# Fitting a nanobody to a DUF1318 protein

A lone phenylalanine sits among the greasy and polar side chains of a largely helical site on the target, a DUF1318 domain-containing protein from a Nitrospirota bacterium.

Target sequence: MGGRLEEIDRLRDSGVVGEGNNGLLLNRSNSLSEEERKLIQNENEDRKIVMKGMAKAIVKINGLPDNESNIKQVMPQAIKQFVSVKREKAKSGWWIQDDDGKWYKK

Starting nanobody: QVQLQQSGGGLVQAGGSLRLSCAASGRTGYILADGWFRQAPGKEREFVGGIIRVDGRTTYADSVRGRFTISRDDAKATVYLQMNSLKPEDTAVYYCATFFVIDFTTRISFEKIWGQGTQVTVSS

Co-folded model of the target and the binder:
């Protein structure tokens, strides 16, 4: 029995979850167990923290005040860059959601 | 480690143009954004402009808006600052900075790297 990352990888290998265009792992099936849903939820909460951190860094280097309004304005760029990294690192056979919301197999 | 190598400064008459380059080398993480800063004698370092890596959106200080343009060549890992309609008050040492994401875990590791600086002098 693997750790959280090993179990998430199995879900990605099977296509039950995939890499969403919003930076989150998305359920592609309606058959996740309660434990699997919690696992995905925990991973997605961590991903949200990372994407917000990226937005704060963008605000700082672009000479903008570090406030919620500016962070919210650059959040789409932070998400897009996070998504780009996840698409690059995804293994062959994993499902990725394109910008139009359609799924493709890497 | 990542290093930033700057080039392109020099002496120019008011109204002239210069193009600064900032090339990244070494092992890099993922570039998040690039910025240009300047420091005139006796003044604090000030923001000039920046560019977001993922979509190329740019931001400029009011003092340079409409005169300076930032662009990027991803294949060369290089960012440029095109300076047009230069004024004597643009005289400064110009620095590029690049903000990298080293680790995409919950313990996000960011690194900001500065170039060595290049002198721009605008004569009357």
């Amino acid at each position: 029995m693997g750790g959280r990352l090993e179990e998430i990888d199995r879900l990605r290998d099977s296509g039950v979850v995939g890499e969403g265009n919003n930076g989150l792992l998305l359920n592609r099936s309606n058959s996740l167990s309660e434990e699997e849903r919690k696992l995905i939820q925990n991973e997605n909460e961590d991903r949200k923290i990372v994407m917000k951190g990226m937005a704060k860094a963008i605000v700082k280097i672009n000479g903008l005040p570090d406030n919620e309004s500016n962070i919210k304005q650059v959040m789409p760029q932070a998400i897009k860059q996070f998504v780009s990294v996840k698409r690059e690192k995804a293994k062959s056979g994993w499902w990725i959601q394109d910008d139009d919301g359609k799924w493709y197999k890497k | 480690q990542v290093q930033l190598q700057q080039s392109g400064g020099g002496l120019v008459q008011a109204g002239g143009s210069l193009r600064l380059s900032c090339a990244a080398s070494g092992r890099t993480g993922y570039i998040l954004a690039d910025g240009w800063f300047r420091q005139a004698p006796g003044k604090e370092r000030e923001f000039v402009g920046g560019i977001i890596r993922v979509d190329g959106r740019t931001t400029y200080a009011d003092s340079v808006r409409g005169r300076f343009t930032i662009s990027r060549d991803d294949a060369k890992a290089t960012v440029y600052l095109q300076m047009n309609s230069l004024k004597p008050e643009d005289t400064a040492v110009y620095y590029c900075a690049t903000f990298f994401v080293i680790d995409f875990t919950t313990r996000i590791s960011f690194e900001k790297i500065w170039g060595q600086g290049t002198q721009v002098t605008v004569s009357s």

All structures and binding effects described here come from a predictive model, and none from an experiment. Residues are numbered sequentially along each chain, without an antibody numbering scheme. Every substitution is made in the binder's best version so far, the incumbent, and falls in one of its binding loops, CDR1 to CDR3.

## CDR1 and CDR2

What comes of changing leucine 32 to isoleucine and glycine 35 to aspartate in CDR1, when the starting design has no reliable placement on the target? The variant comes out behind in the prediction. It cannot be placed reliably either, so no contacts explain the result.

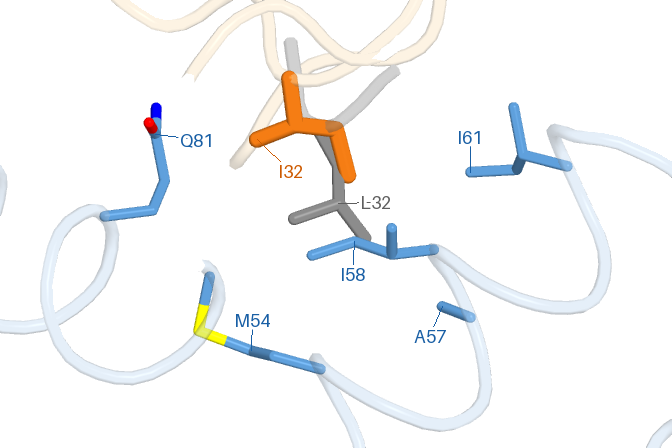
Leucine 32 to isoleucine, with the old side chain gray, the new one orange, and target residues including Met54, Ile58 and Gln81 blue. Only one of the repeated predictions is pictured each time, with dashes for its possible hydrogen bonds; a bond that most other predictions lack is treated as absent in the text.

How does glycine 50 to arginine fare, at a CDR2 position with no known partners? It is predicted to weaken binding. Arginine adds bulk and charge, but the docking remains too uncertain to blame either.

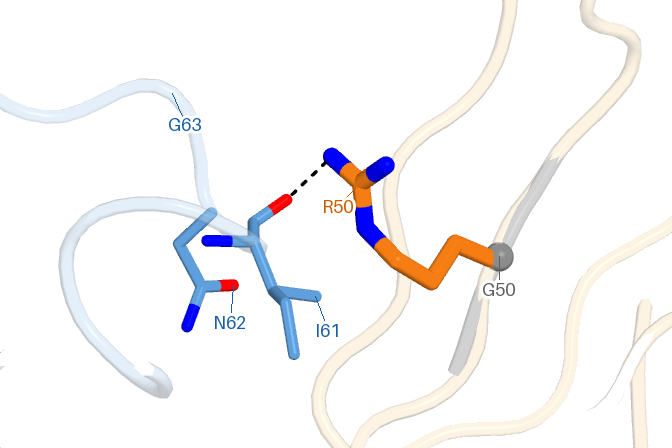
Glycine 50 to arginine near target Ile61, Asn62 and Gly63, with the old binder laid onto the new pose.

What about glycine 35 to phenylalanine in CDR1 with threonine 59 to leucine in CDR2, both without established contacts? This variant is expected to be a weaker binder. Its greasier side chains yield no trustworthy pose, leaving the cause open.

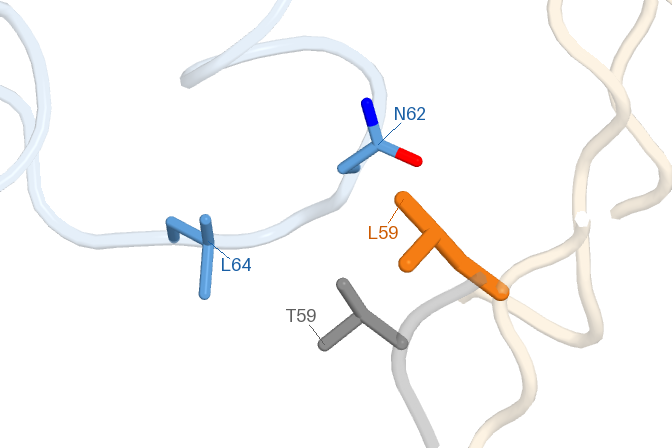
Threonine 59 to leucine beside target Asn62 and Leu64.

And alanine 33 to leucine, where CDR1's contacts are still unknown? The prediction puts it behind, with no dependable pose to say why. The starting design remains the incumbent.

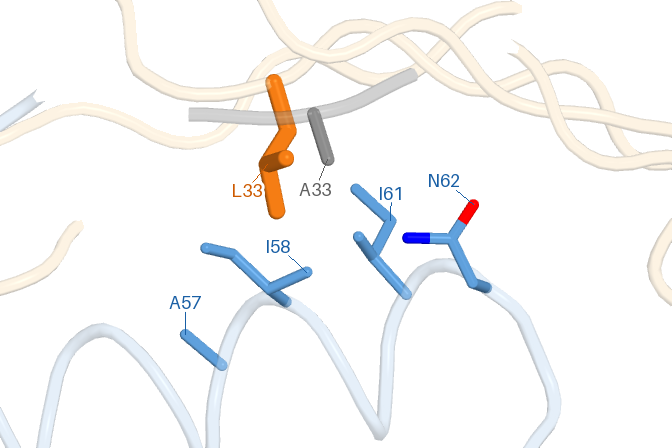
Alanine 33 to leucine with target Ala57, Ile58, Ile61 and Asn62.

## CDR2, CDR3 and the target's helices

What follows from arginine 53 to serine in CDR2 and aspartate 103 to glutamate in CDR3, neither with a defined partner? The pair is predicted to strengthen binding greatly and is kept. The binder now docks convincingly, its Ser53 grazing target Gln81 and its Glu103 resting against target Lys89. A longer acid may reach that lysine better, and losing arginine may suit a lysine-rich surface, but their shares cannot be separated.

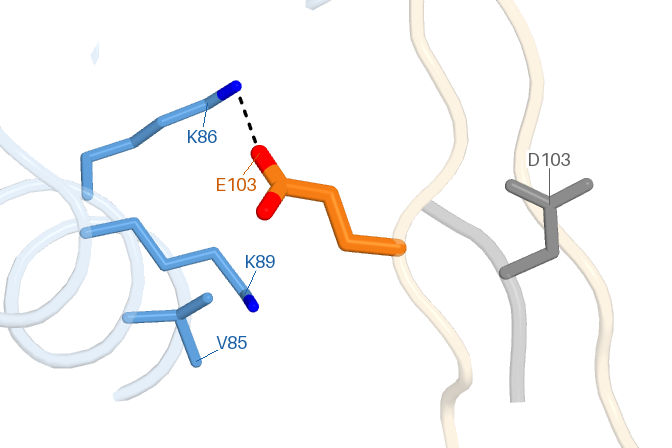
Aspartate 103 to glutamate beside target Val85, Lys86 and Lys89.

What does isoleucine 108 to tryptophan do, where CDR3 touches target Val50? It comes out far ahead in the prediction and is carried forward. The indole spans target Val50, Met54, Phe82 and Val85, while binder Glu103 gains a salt bridge to target Lys89. The broad ring probably covers a hydrophobic patch that isoleucine only partly reaches.

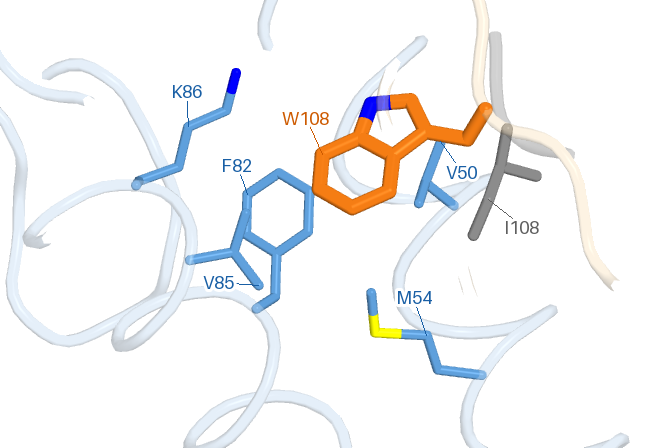
Isoleucine 108 to tryptophan among target Val50, Met54, Phe82 and Val85.

How about phenylalanine 99 to alanine, at a CDR3 residue lying against target Ala57 and Ile61? The variant is expected to be a stronger binder and becomes the incumbent. Alanine retains only the contact with target Ile61. The ring may have crowded the helix, though the contacts alone do not explain the gain.

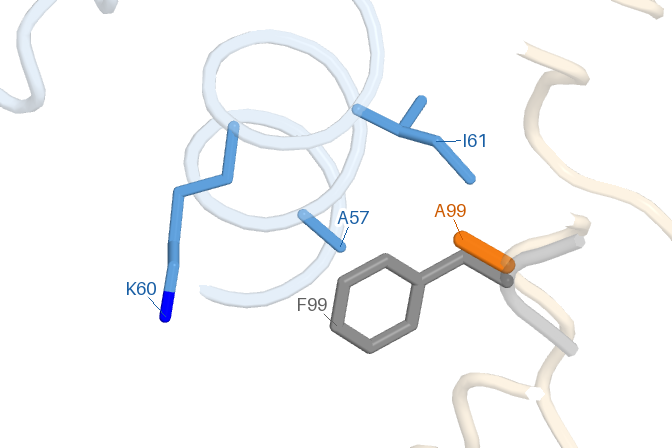
Phenylalanine 99 to alanine near target Ala57, Lys60 and Ile61.

What is the effect of arginine 107 to tyrosine, at a CDR3 position with no lasting target contact? Predicted binding is about the same, and arginine stays. Tyrosine finds no steady partner either, which probably explains the indifference, although binder Asp55 stops packing against target Gln77.

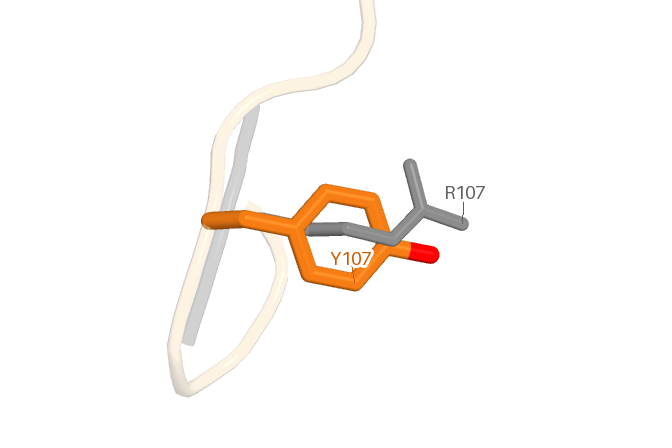
Arginine 107 to tyrosine, with no target residue near enough to draw.

What happens with phenylalanine 110 to tyrosine, where CDR3 lies over target Gly53 and Met54? The substitution is predicted to weaken binding and is dropped. The ring meets target Ala57 instead. Binder Ile31 and Phe104 gain contacts, but binder Val101 loses target Met54, binder Asp55 loses target Gln77, and binder Glu103 loses a salt bridge to target Lys86. Accommodating a hydroxyl on this nonpolar surface may shift the interface.

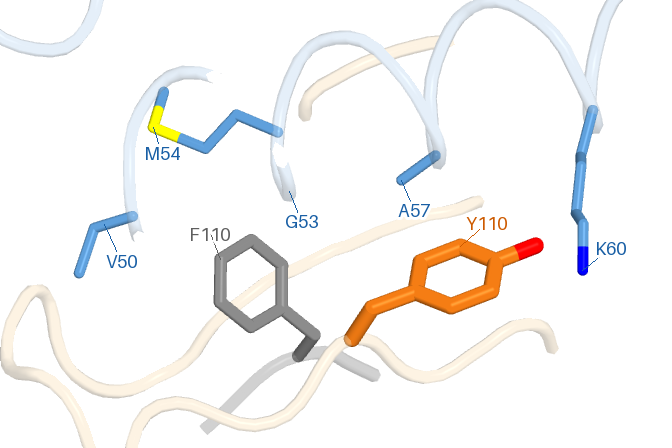
Phenylalanine 110 to tyrosine beside target Gly53, Met54 and Ala57.

## CDR1 and the interface margins

What results from alanine 33 to serine, where CDR1 touches target Ile58 and Ile61, plus threonine 106 to glycine, where CDR3 has no steady partner? The variant comes out ahead in the prediction, and both substitutions stay. Serine keeps the packing and adds a hydrogen bond to target Asn62, while glycine brushes target Leu5. Binder Glu103 gives up its salt bridge to target Lys86. The new bond, a more flexible loop or both could account for the gain.

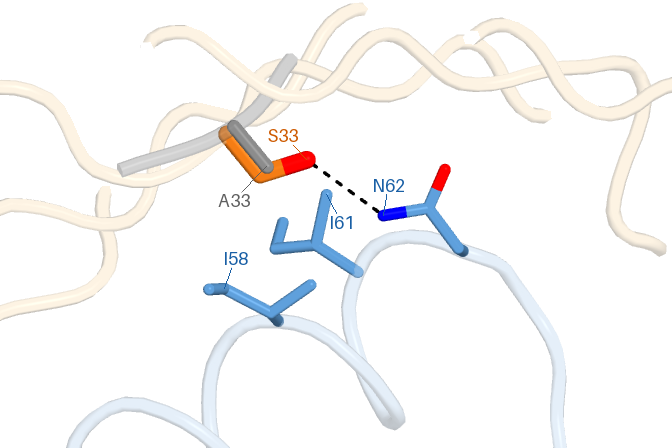
Alanine 33 to serine with target Ile58, Ile61 and Asn62.

What if CDR1 takes tyrosine 30 to arginine and serine 33 to alanine? The tyrosine lies along target Val85, Glu88 and Lys89, hydrogen-bonding to the glutamate, and the serine bonds to target Asn62. A weaker binder is expected, so the incumbent stands. Arginine packs against target Gln81, Ser84 and Val85, with a hydrogen bond to that serine and a salt bridge to target Glu88. Alanine loses the bond to target Asn62. Losing that bond, the aromatic ring or both apparently outweighs the new polar contacts.

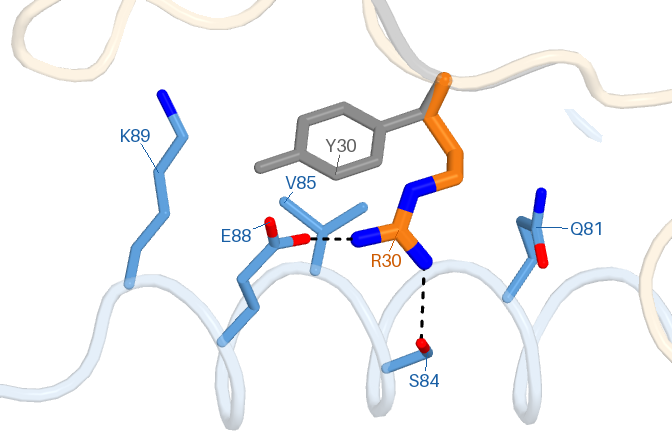
Tyrosine 30 to arginine near target Gln81, Ser84, Val85 and Glu88.

How does tyrosine 30 to phenylalanine compare, starting from those same contacts? It comes out about level in the prediction and is not adopted. The ring still covers target Val85, Glu88 and Lys89 without the hydrogen bond, suggesting that the hydroxyl adds little.

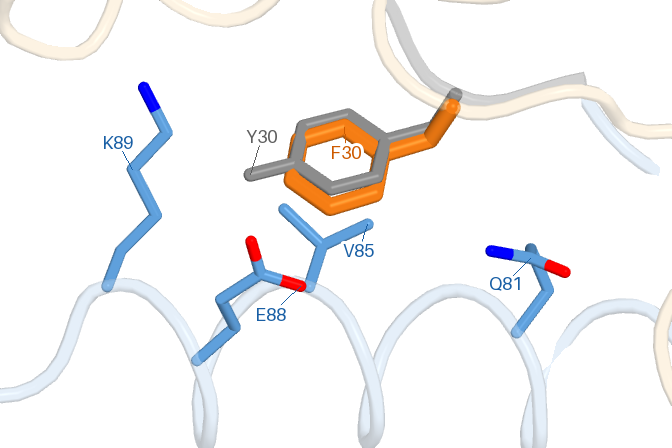
Tyrosine 30 to phenylalanine beside target Val85, Glu88 and Lys89.

What of arginine 57 to threonine, where CDR2 skims target Gln73, Val74 and Gln77, with glycine 106 to arginine, where CDR3 skims target Leu5? Predicted binding is essentially unchanged, and neither is kept. Threonine grazes only target Gln77, and the new arginine leans on target Leu5. Both positions seem tolerant, although opposing effects could cancel.

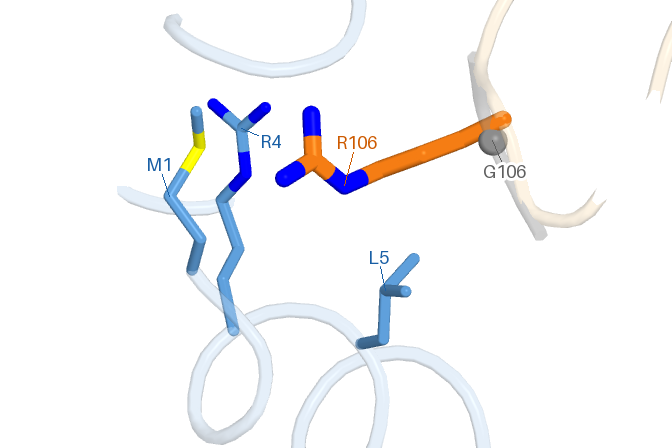
Glycine 106 to arginine near target Met1, Arg4 and Leu5.

## Around target Gln81 and Phe82

What does leucine 32 to threonine do, where CDR1 touches target Met54 and Gln81? It falls behind in the prediction, so leucine stays. Threonine keeps the glutamine contact but loses the methionine, while binder Ile31 gains a backbone hydrogen bond to target Gln81. The shorter, more polar side chain probably covers the hydrophobic surface less well.

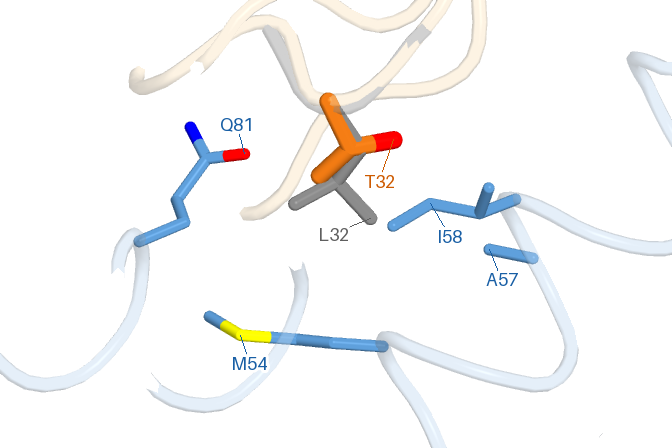
Leucine 32 to threonine with target Met54, Ala57, Ile58 and Gln81.

What about glycine 35 to phenylalanine, where CDR1 just reaches target Ile61, with valine 54 to threonine, where CDR2 nestles against target Gln77, Lys80 and Gln81? The variant is expected to be a far weaker binder and is discarded. It no longer docks reliably. The ring may not fit, or the hydroxyl may spoil valine's packing, but neither can be singled out.

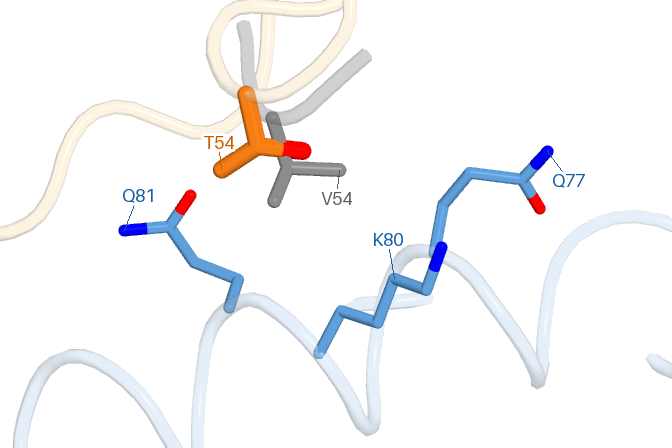
Valine 54 to threonine near target Gln77, Lys80 and Gln81, with the variant laid onto the earlier design's pose.

How do serine 33 to alanine in CDR1 and tryptophan 108 to valine in CDR3 fare together? The serine bonds to target Asn62, and the tryptophan covers target Val50, Met54, Phe82 and Val85. The pair is predicted to weaken binding and is not kept. Alanine lacks the hydrogen bond, and valine reaches only target Val50 and Phe82. Despite some new contacts elsewhere, binder Glu103 loses its salt bridge and backbone hydrogen bond to target Lys89. Reduced hydrophobic cover would fit the earlier comparison with isoleucine, though either substitution may contribute.

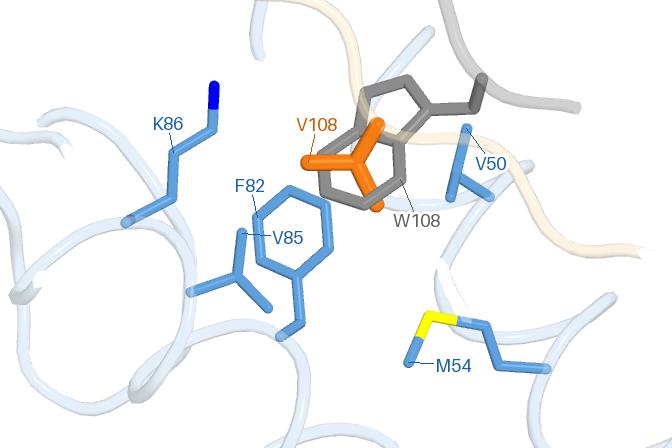
Tryptophan 108 to valine among target Val50, Met54, Phe82 and Val85.

## The whole interface

The best design combines alanine 33 to serine, arginine 53 to serine, phenylalanine 99 to alanine, aspartate 103 to glutamate, threonine 106 to glycine and isoleucine 108 to tryptophan. Its interface is modelled with confidence, and it is expected to be a far stronger binder than the starting nanobody.

Final sequence: QVQLQQSGGGLVQAGGSLRLSCAASGRTGYILSDGWFRQAPGKEREFVGGIISVDGRTTYADSVRGRFTISRDDAKATVYLQMNSLKPEDTAVYYCATAFVIEFTGRWSFEKIWGQGTQVTVSS

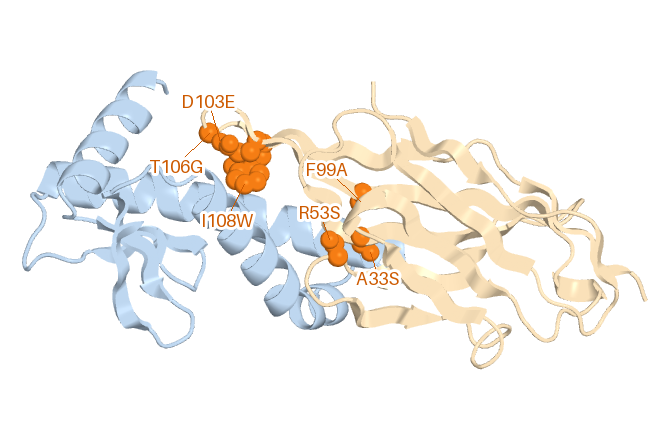
The whole final complex, with the target pale blue, the binder pale orange and side chains that differ from the start as orange spheres.

The predictions favor hydrophobic cover around target Met54 and Phe82, supplied by a broad aromatic at binder position 108, phenylalanine at 110 and leucine at 32. At binder position 99, facing target Ile61, they prefer small alanine to phenylalanine.

Around that core, the favored design pairs binder Glu103 with target Lys89 and binder Ser33 with target Asn62, and sets binder Val54 against target Gln77, Lys80 and Gln81, though none of these binder residues is tested alone. Either tyrosine or phenylalanine serves at binder position 30, and positions 57, 106 and 107 appear to allow variety.

The predictions argue against a hydroxyl on binder residue 110, a short polar residue at 32, leucine at 33 and a smaller aliphatic side chain at 108. Glycine also looks safest at binder position 35, although every replacement there comes with a second substitution.